# Mutating a minibinder against universal stress protein UspA

The target is UspA from Eggerthellaceae, possibly a single domain of it: MAVNTMLVAYDESEGAARALDMAASLAETNPQAHIDIVYVVPIPMLDEQQMVNFREILDMMLSDGEELLAEAGQRMGEDVAARTDSLLLTGTSPATEILKLIDQRDYDLVIVGNRGLSGLKEYMGSVSHKVLHGSSVPVLIAK

The starting binder has 78 residues: MRIYIIFSIELPHEFIIDLYGRSGEYEFIEKYENLTKEEIDKVAEKYEEKYGEDFRVFIQKPSGTVYIFRRKKKKKKQ

The predicted pose of the binder on its target:
């Protein structure tokens, strides 16, 4: 089965780099492949006045997210990067926003990182766990 | 590689302008309303040709309101 559209759920975990590398490798063997890289900035549910007070923090969080996605782009070769888009989402629940994106688009494969800590299995990343359980699309866990 | 910034809540116009346009890193260029996904991609392509990677596409859903910001040039520092 050809994998033409991939979503990489990118976060600050060590597995995120492996997930991205796996997607890039798949894209190198399929010139028709396209990658969306998604990172979700977690924001609290705030009313308008609280959001005004949160502005400086939100700016910093958005800037950090943009830098994270730029690093992801630098890991790719020029050809693959040209076939990749970065999506910086915001929401109160990162897993929920990723699952909404999966339901709104036609991905062939979703790739997530894992906390591969052998002695700490109960500390598996909650976003990856929720995406695995909630996805309507095949999920590949990069270990 | 393009970067889209997507909010799932509606924020006031002045808040968005203050967040990106007046923070000192970006300047506000243009606002579009009620764009479809296809139209957003065309707008992004237009500004990518113009500014390269020194722009941002800020999207509010579900309204389809889109803001374009341009990254300001670096200043020399002592």
């Amino acid at each position: 089965m050809a994998v033409n559209t991939m979503l990489v759920a990118y976060d600050e975990s060590e597995g995120a780099a492996r997930a991205l590398d796996m997607a890039a490798s798949l894209a190198e063997t399929n010139p028709q492949a396209h990658i969306d890289i998604v990172y979700v900035v977690p924001i609290p549910m705030l009313d308008e006045q609280q959001m005004v007070n949160f502005r400086e923090i939100l700016d910093m969080m958005l800037s950090d997210g943009e830098e994270l996605l730029a690093e992801a782009g630098q890991r790719m070769g020029e050809d693959v990067a040209a076939r990749t888009d970065s999506l910086l989402l915001t929401g109160t629940s990162p897993a929920t926003e990723i699952l909404k994106l999966i339901d709104q688009r036609d991905y062939d494969l979703v790739i997530v990182g894992n906390r591969g800590l052998s002695g700490l299995k109960e500390y598996m990343g909650s976003v990856s766990h929720k995406v695995l359980h909630g996805s309507s699309v095949p999920v590949l866990i990069a270990k | 590689m393009r970067i889209y910034i997507i909010f799932s809540i509606e924020l006031p116009h002045e808040f968005i302008i203050d967040l990106y346009g007046r923070s000192g890193e970006y300047e506000f260029i243009e606002k579009y309303e009620n764009l479809t996904k296809e139209e957003i991609d065309k707008v992004a392509e237009k500004y990518e040709e113009k500014y390269g990677e020194d722009f941002r596409v800020f999207i509010q859903k579900p309204s389809g309101t889109v803001y374009i910001f341009r990254r300001k040039k670096k200043k020399k520092k002592q």

The site combines a target strand, Thr84 to Gly91, with a helical surface bearing Arg55, Asp59, Leu62 and Glu66. The binder's first strand pairs with the target strand, and its first helix lies against the helical surface.

All structures and binding effects here are computed predictions, with no laboratory measurement behind them. Each round mutates the parent, the best binder so far.

## Round 1

What do I5K and D18N do to the starting binder?

Predicted affinity is essentially unchanged, so the parent stays. On the first strand, Lys5 only grazes target Leu88, where Ile5 packed. On the helix, Asn18 still rests against target Arg55 but lacks the charge for a salt bridge. A new backbone hydrogen bond from binder Gly21 to target Asp59 may partly compensate.

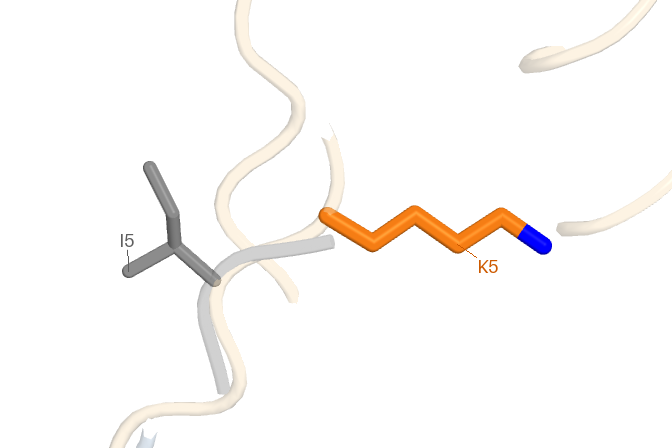
I5K, with the old binder overlaid on the new pose and no target residue near enough to draw; close-ups show old side chains gray, new ones orange and target residues blue. Only one of the repeated predictions is pictured each time, with dashes for its possible hydrogen bonds; the description keeps to bonds found in a majority of the models.

## Round 2

How do M1L and F7L compare with the parent?

They rank level with it and are not kept. At the binder's tip, Leu1 retains target Thr84 and Ser86 but loses Gly73 and Asp85. The smaller Leu7 keeps target Thr90 while releasing Leu58 and Leu62. Binder Ser8 gains hydrogen bonds to Thr90, perhaps balancing the lost packing.

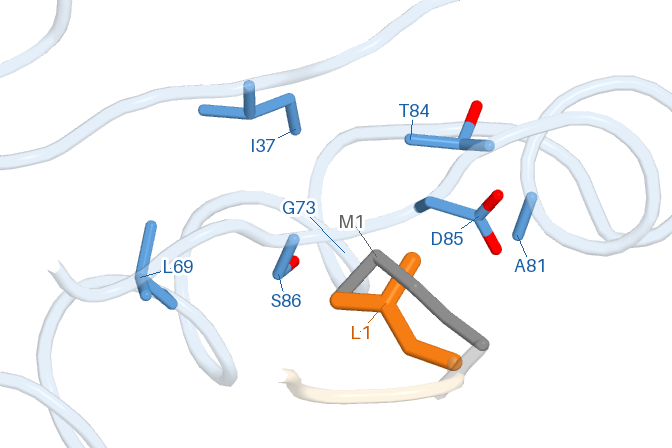
M1L near target Gly73, Thr84, Asp85 and Ser86.

## Round 3

What follows from Y20R with R56K?

The ranking holds steady, and the parent remains. Helix residue Arg20 trades tyrosine's hydrogen bond to target Glu66 for salt bridges with Asp59 and Glu66. Lys56, on the third strand, preserves its own Glu66 bridge. Positive charges suit this acidic patch, but binder Phe7 and Leu19 lose packing on target Leu62, possibly cancelling any benefit.

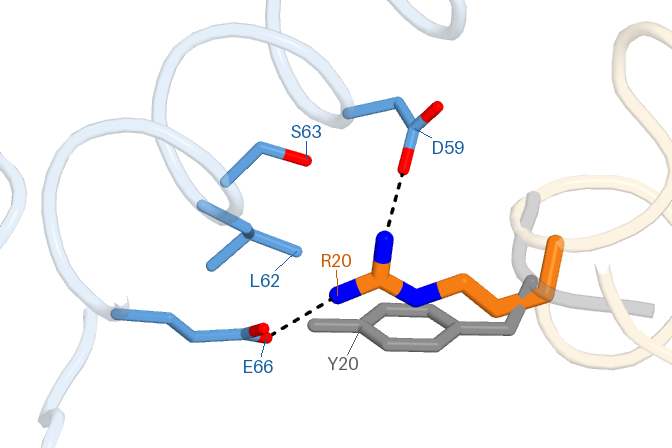
Y20R beside target Asp59, Leu62, Ser63 and Glu66.

## Round 4

How does the binder fare with Y4L and L19F?

It ranks lower and is dropped. No reliable pose emerges, so the new contacts are unknown. In the parent, Tyr4 lies on target Asp85 and Leu87, and Leu19 on Leu58, Asp59 and Leu62. Removing a ring from the strand or adding one to the helix could each spoil the fit.

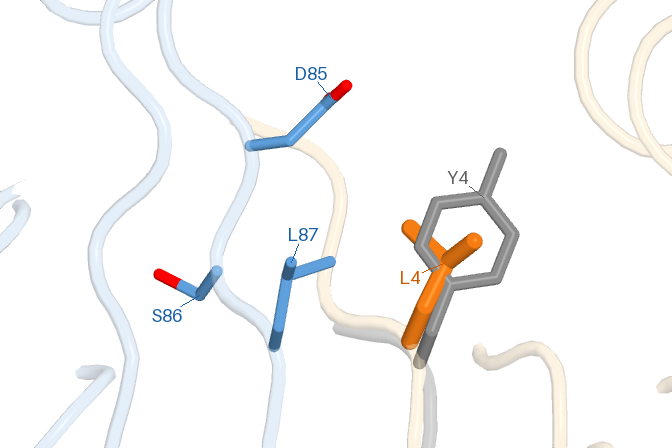
Y4L with target Asp85, Ser86 and Leu87.

## Round 5

What happens when F7L is paired with Y26H?

The pair is predicted to stabilize the complex and becomes the parent. Leu7 again keeps only target Thr90, and binder Ser8 again hydrogen-bonds to that threonine, suggesting that leucine lets the strand's end settle differently. On the second strand, His26 loses tyrosine's hydrogen bond to target Glu66. The contacts do not explain why this pairing outranks round 2.

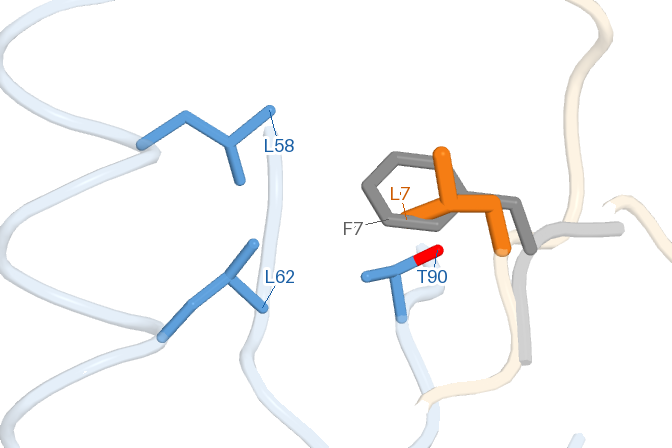
F7L near target Leu58, Leu62 and Thr90.

## Round 6

What is the effect of R2F and S8T?

Predicted affinity decreases sharply, and both are discarded. The binder cannot be placed with confidence. The parent's Arg2 pairs through its backbone with target Ser86, while Ser8 hydrogen-bonds to Thr90. Threonine keeps the hydroxyl, but its extra methyl might crowd that junction; the ring at position 2 could equally be responsible.

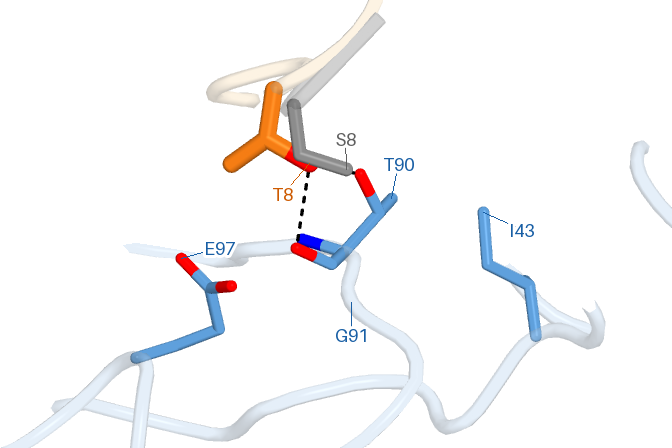
S8T among target Ile43, Thr90, Gly91 and Glu97.

## Round 7

Where do I5L and E25Y leave the design?

It ranks below the parent, which stays. Leu5 packs on target Glu66 and Leu88 just as Ile5 does. Loop residue Tyr25 finds no lasting partner, whereas Glu25 brushed target Ser63. Binder Arg71 even gains a salt bridge to Glu66, so the contacts leave the decline unexplained.

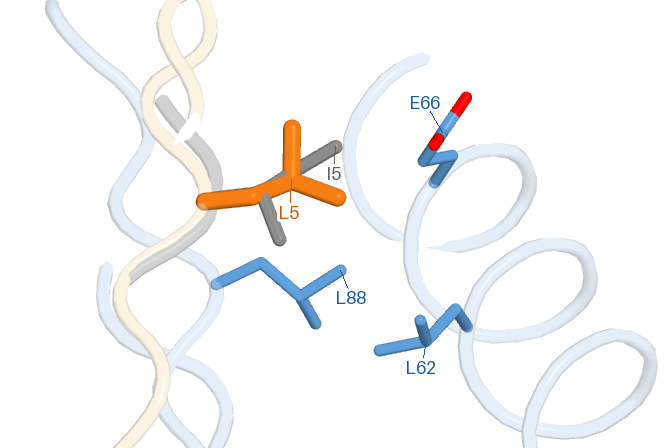
I5L with target Leu62, Glu66 and Leu88.

## Round 8

What do R2N and Y20H bring?

They are expected to reduce affinity and are set aside. Asn2 maintains backbone pairing with target Ser86. His20, however, scarcely reaches target Glu66, which Tyr20 both packed against and hydrogen-bonded. The shorter ring is a plausible cause, though the mutations are not tested separately.

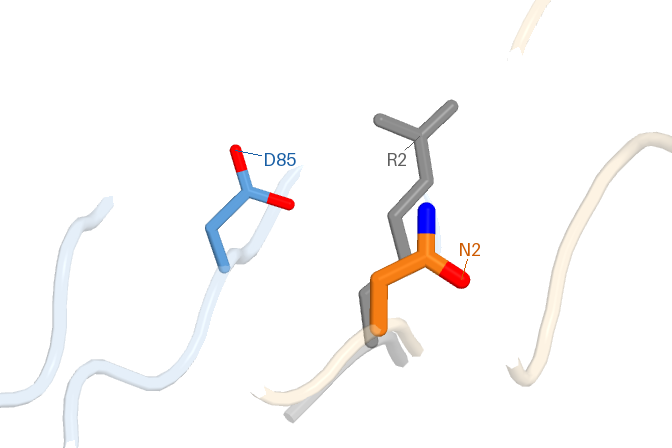
R2N beside target Asp85.

## Round 9

How does the complex respond to I5R and Y20D?

The mutations are predicted to destabilize it severely, so the parent stands. No dependable pose is found. Ile5 had packed on target Leu88 and Glu66, and Tyr20 had hydrogen-bonded to Glu66. Aspartate would bring negative charge to an acidic patch, while arginine would put a charge beside the greasy Leu88.

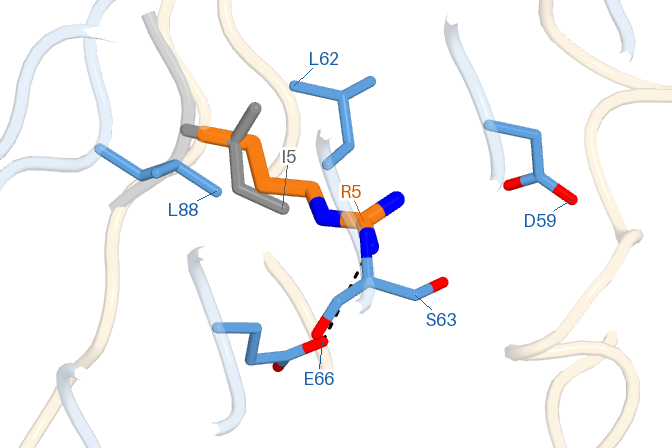
I5R near target Asp59, Leu62, Glu66 and Leu88.

## Round 10

What comes of Y4A with E10V?

The variant ranks far lower and is rejected, with its placement uncertain. Loop residue Glu10 had no persistent target contact, whereas Tyr4 covered target Asp85 and Leu87. Losing that ring is the likelier explanation, consistent with round 4, although valine could also disturb the loop.

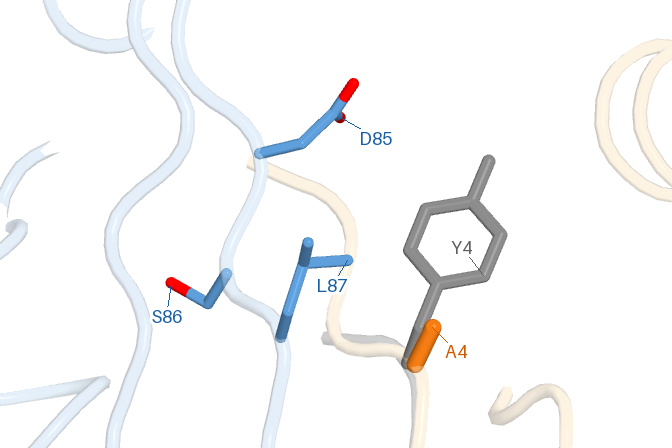
Y4A with target Asp85, Ser86 and Leu87.

## Round 11

What changes with Y4F and F15W?

Predicted affinity increases, and this variant becomes the parent. Phe4 preserves the packing on target Asp85 and Leu87 and the backbone bonds to Ser86 and Leu88, so the hydroxyl appears dispensable. On the helix, Trp15 lies against target Arg55, where Phe15 had contacted Val52. A broad indole suits an arginine neighbor, and binder Arg2 also gains a salt bridge to target Asp85. Either mutation could account for the gain.

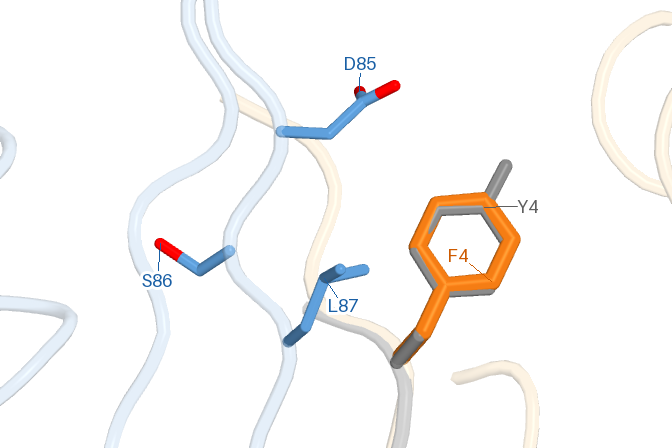
Y4F alongside target Asp85, Ser86 and Leu87.

## Round 12

How do M1W and L11N affect the ranking?

It falls, and neither is retained. Trp1 gives up target Asp85 but reaches Leu69 and Ala70 and hydrogen-bonds to Ser86. In the loop, polar Asn11 nearly loses the packing Leu11 had on target Met51. Binder Ile9 also leaves Met51, and Ser8 loses a hydrogen bond to target Thr90. These losses may outweigh the added contact at the tip.

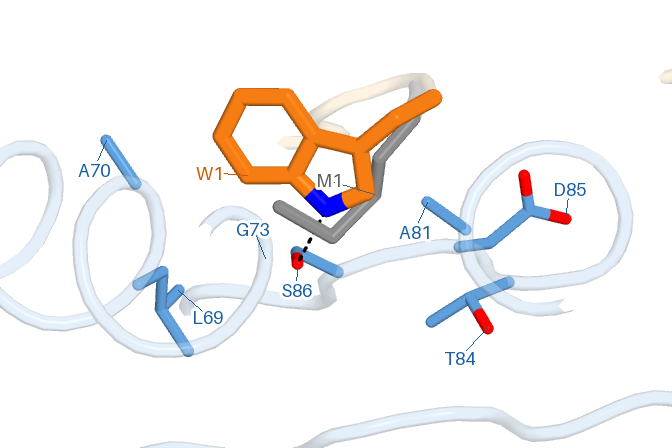
M1W among target Leu69, Ala70, Gly73, Thr84 and Ser86.

## Round 13

What results from L7I and L19V?

A large drop in affinity is predicted, so the parent is kept. Ile7 only skims target Leu62, on which this parent's Leu7 packs, and Val19 loses leucine's contact with target Asp59. Both replacements branch close to the backbone, which may limit their reach; valine is also less suited to a helix.

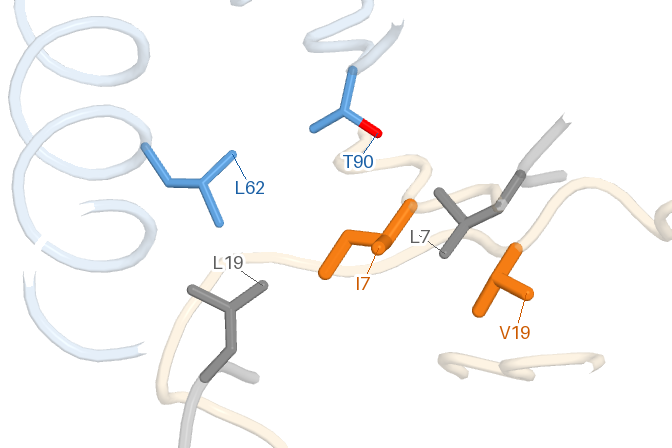
L19V and L7I near target Leu62 and Thr90, with the old binder overlaid on the new pose.

## Round 14

What do L11R and R56F do together?

They are expected to reduce affinity greatly and are abandoned. Arg11 makes little contact with target Met51, and uncharged Phe56 forfeits the salt bridge to target Glu66. The binder shifts, and its Met1 leaves target Gly73, Thr84 and Ser86. Since Lys56 kept the bridge in round 3, positive charge here may help anchor the pose.

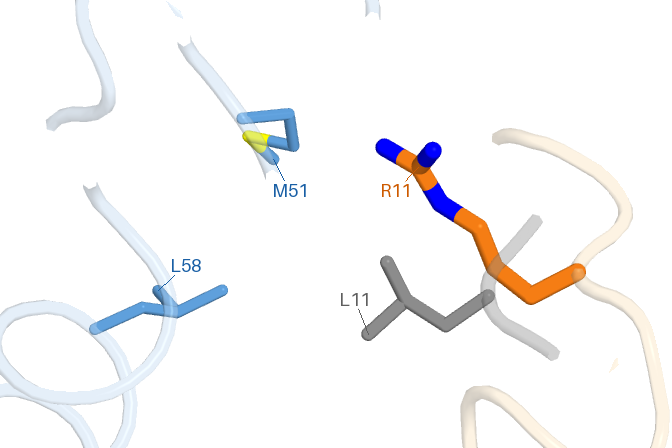
L11R near target Met51 and Leu58.

## Round 15

How does the design fare with I5M and D18Q?

It ranks far below the parent and is not adopted. The model settles on no trustworthy pose. Flexible methionine replaces the isoleucine on target Leu88, and glutamine cannot form Asp18's salt bridge with target Arg55. Yet round 1 absorbed the loss of both contacts, so they do not readily explain a fall this large.

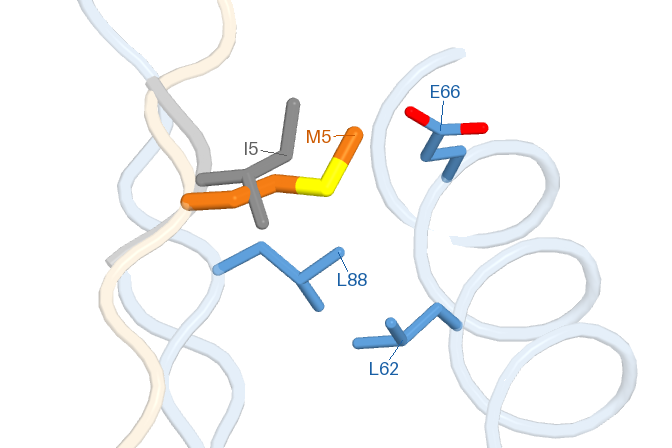
I5M with target Leu62, Glu66 and Leu88.

## Round 16

What is the outcome of I3K and K37Q?

The pair is expected to enhance affinity and becomes the parent. Strand residue Lys3, like Ile3, only brushes target Ser86. On the second helix, Gln37 removes a positive charge that sat close to target Arg105. Relief of that repulsion is a reasonable explanation, though binder Arg2 also gains a backbone hydrogen bond to target Thr84.

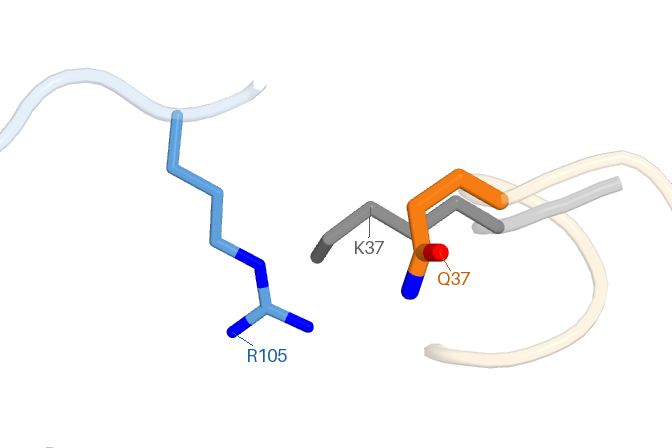
K37Q beside target Arg105.

## Round 17

What happens with R2F and I5K?

They are predicted to destabilize the complex strongly, leaving the parent in place. No convincing pose results. Phenylalanine cannot reproduce Arg2's salt bridge with target Asp85, and lysine replaces the isoleucine packed on target Glu66 and Leu88. I5K was tolerated in round 1, while both R2F variants rank far lower, which points tentatively to position 2.

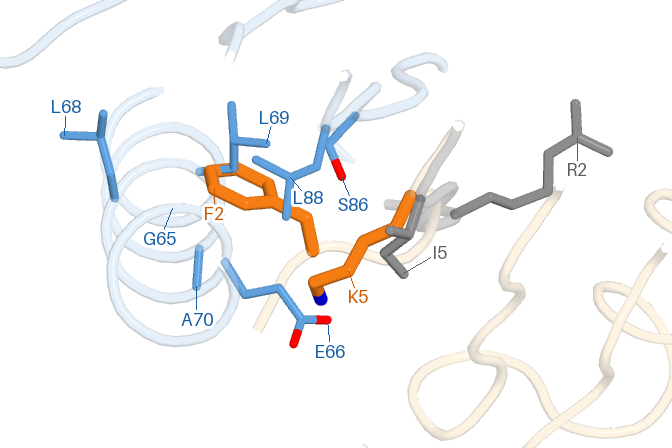
R2F and I5K near target Glu66, Leu69, Ser86 and Leu88, with the variant overlaid on the parent's pose.

## What this target wants

The best design comes from round 16 and carries I3K, Y4F, F7L, F15W, Y26H and K37Q. It ranks far above the start, with a confidently predicted interface.

Its sequence is: MRKFIILSIELPHEWIIDLYGRSGEHEFIEKYENLTQEEIDKVAEKYEEKYGEDFRVFIQKPSGTVYIFRRKKKKKKQ

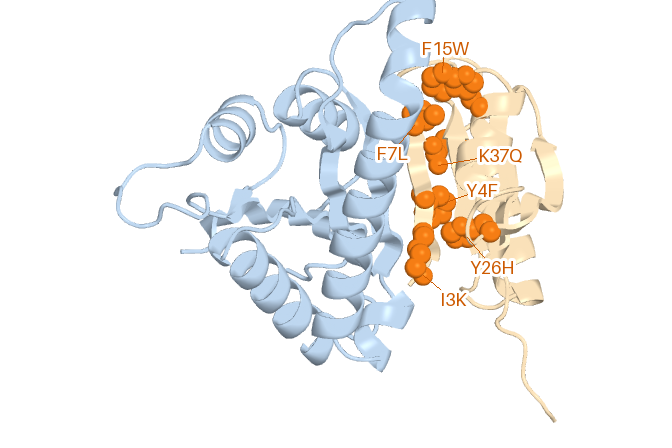
The final complex, with the target pale blue, the binder pale orange and side chains that differ from the start as orange spheres.

The predictions favor a binder strand paired along target Thr84 to Thr90. They favor Arg2 beside target Asp85, an aromatic ring at position 4 over Leu87, Ile5 against Leu88, and Leu7 and a small, hydrogen-bonding Ser8 at Thr90.

On the target's helical surface, they favor a large aromatic at binder position 15 and acidic Asp18 near Arg55, with Leu19 against Asp59. Target Glu66 suits a long hydrogen-bond donor at position 20 and a positive charge at 56. Near target Arg105, the favored design has a neutral residue at 37.

The predictions discourage phenylalanine at 2, losing the ring at 4, polar replacements for Leu11, short or acidic residues at 20, and an uncharged ring at 56. Because every round changes two residues, each single-position preference remains an inference.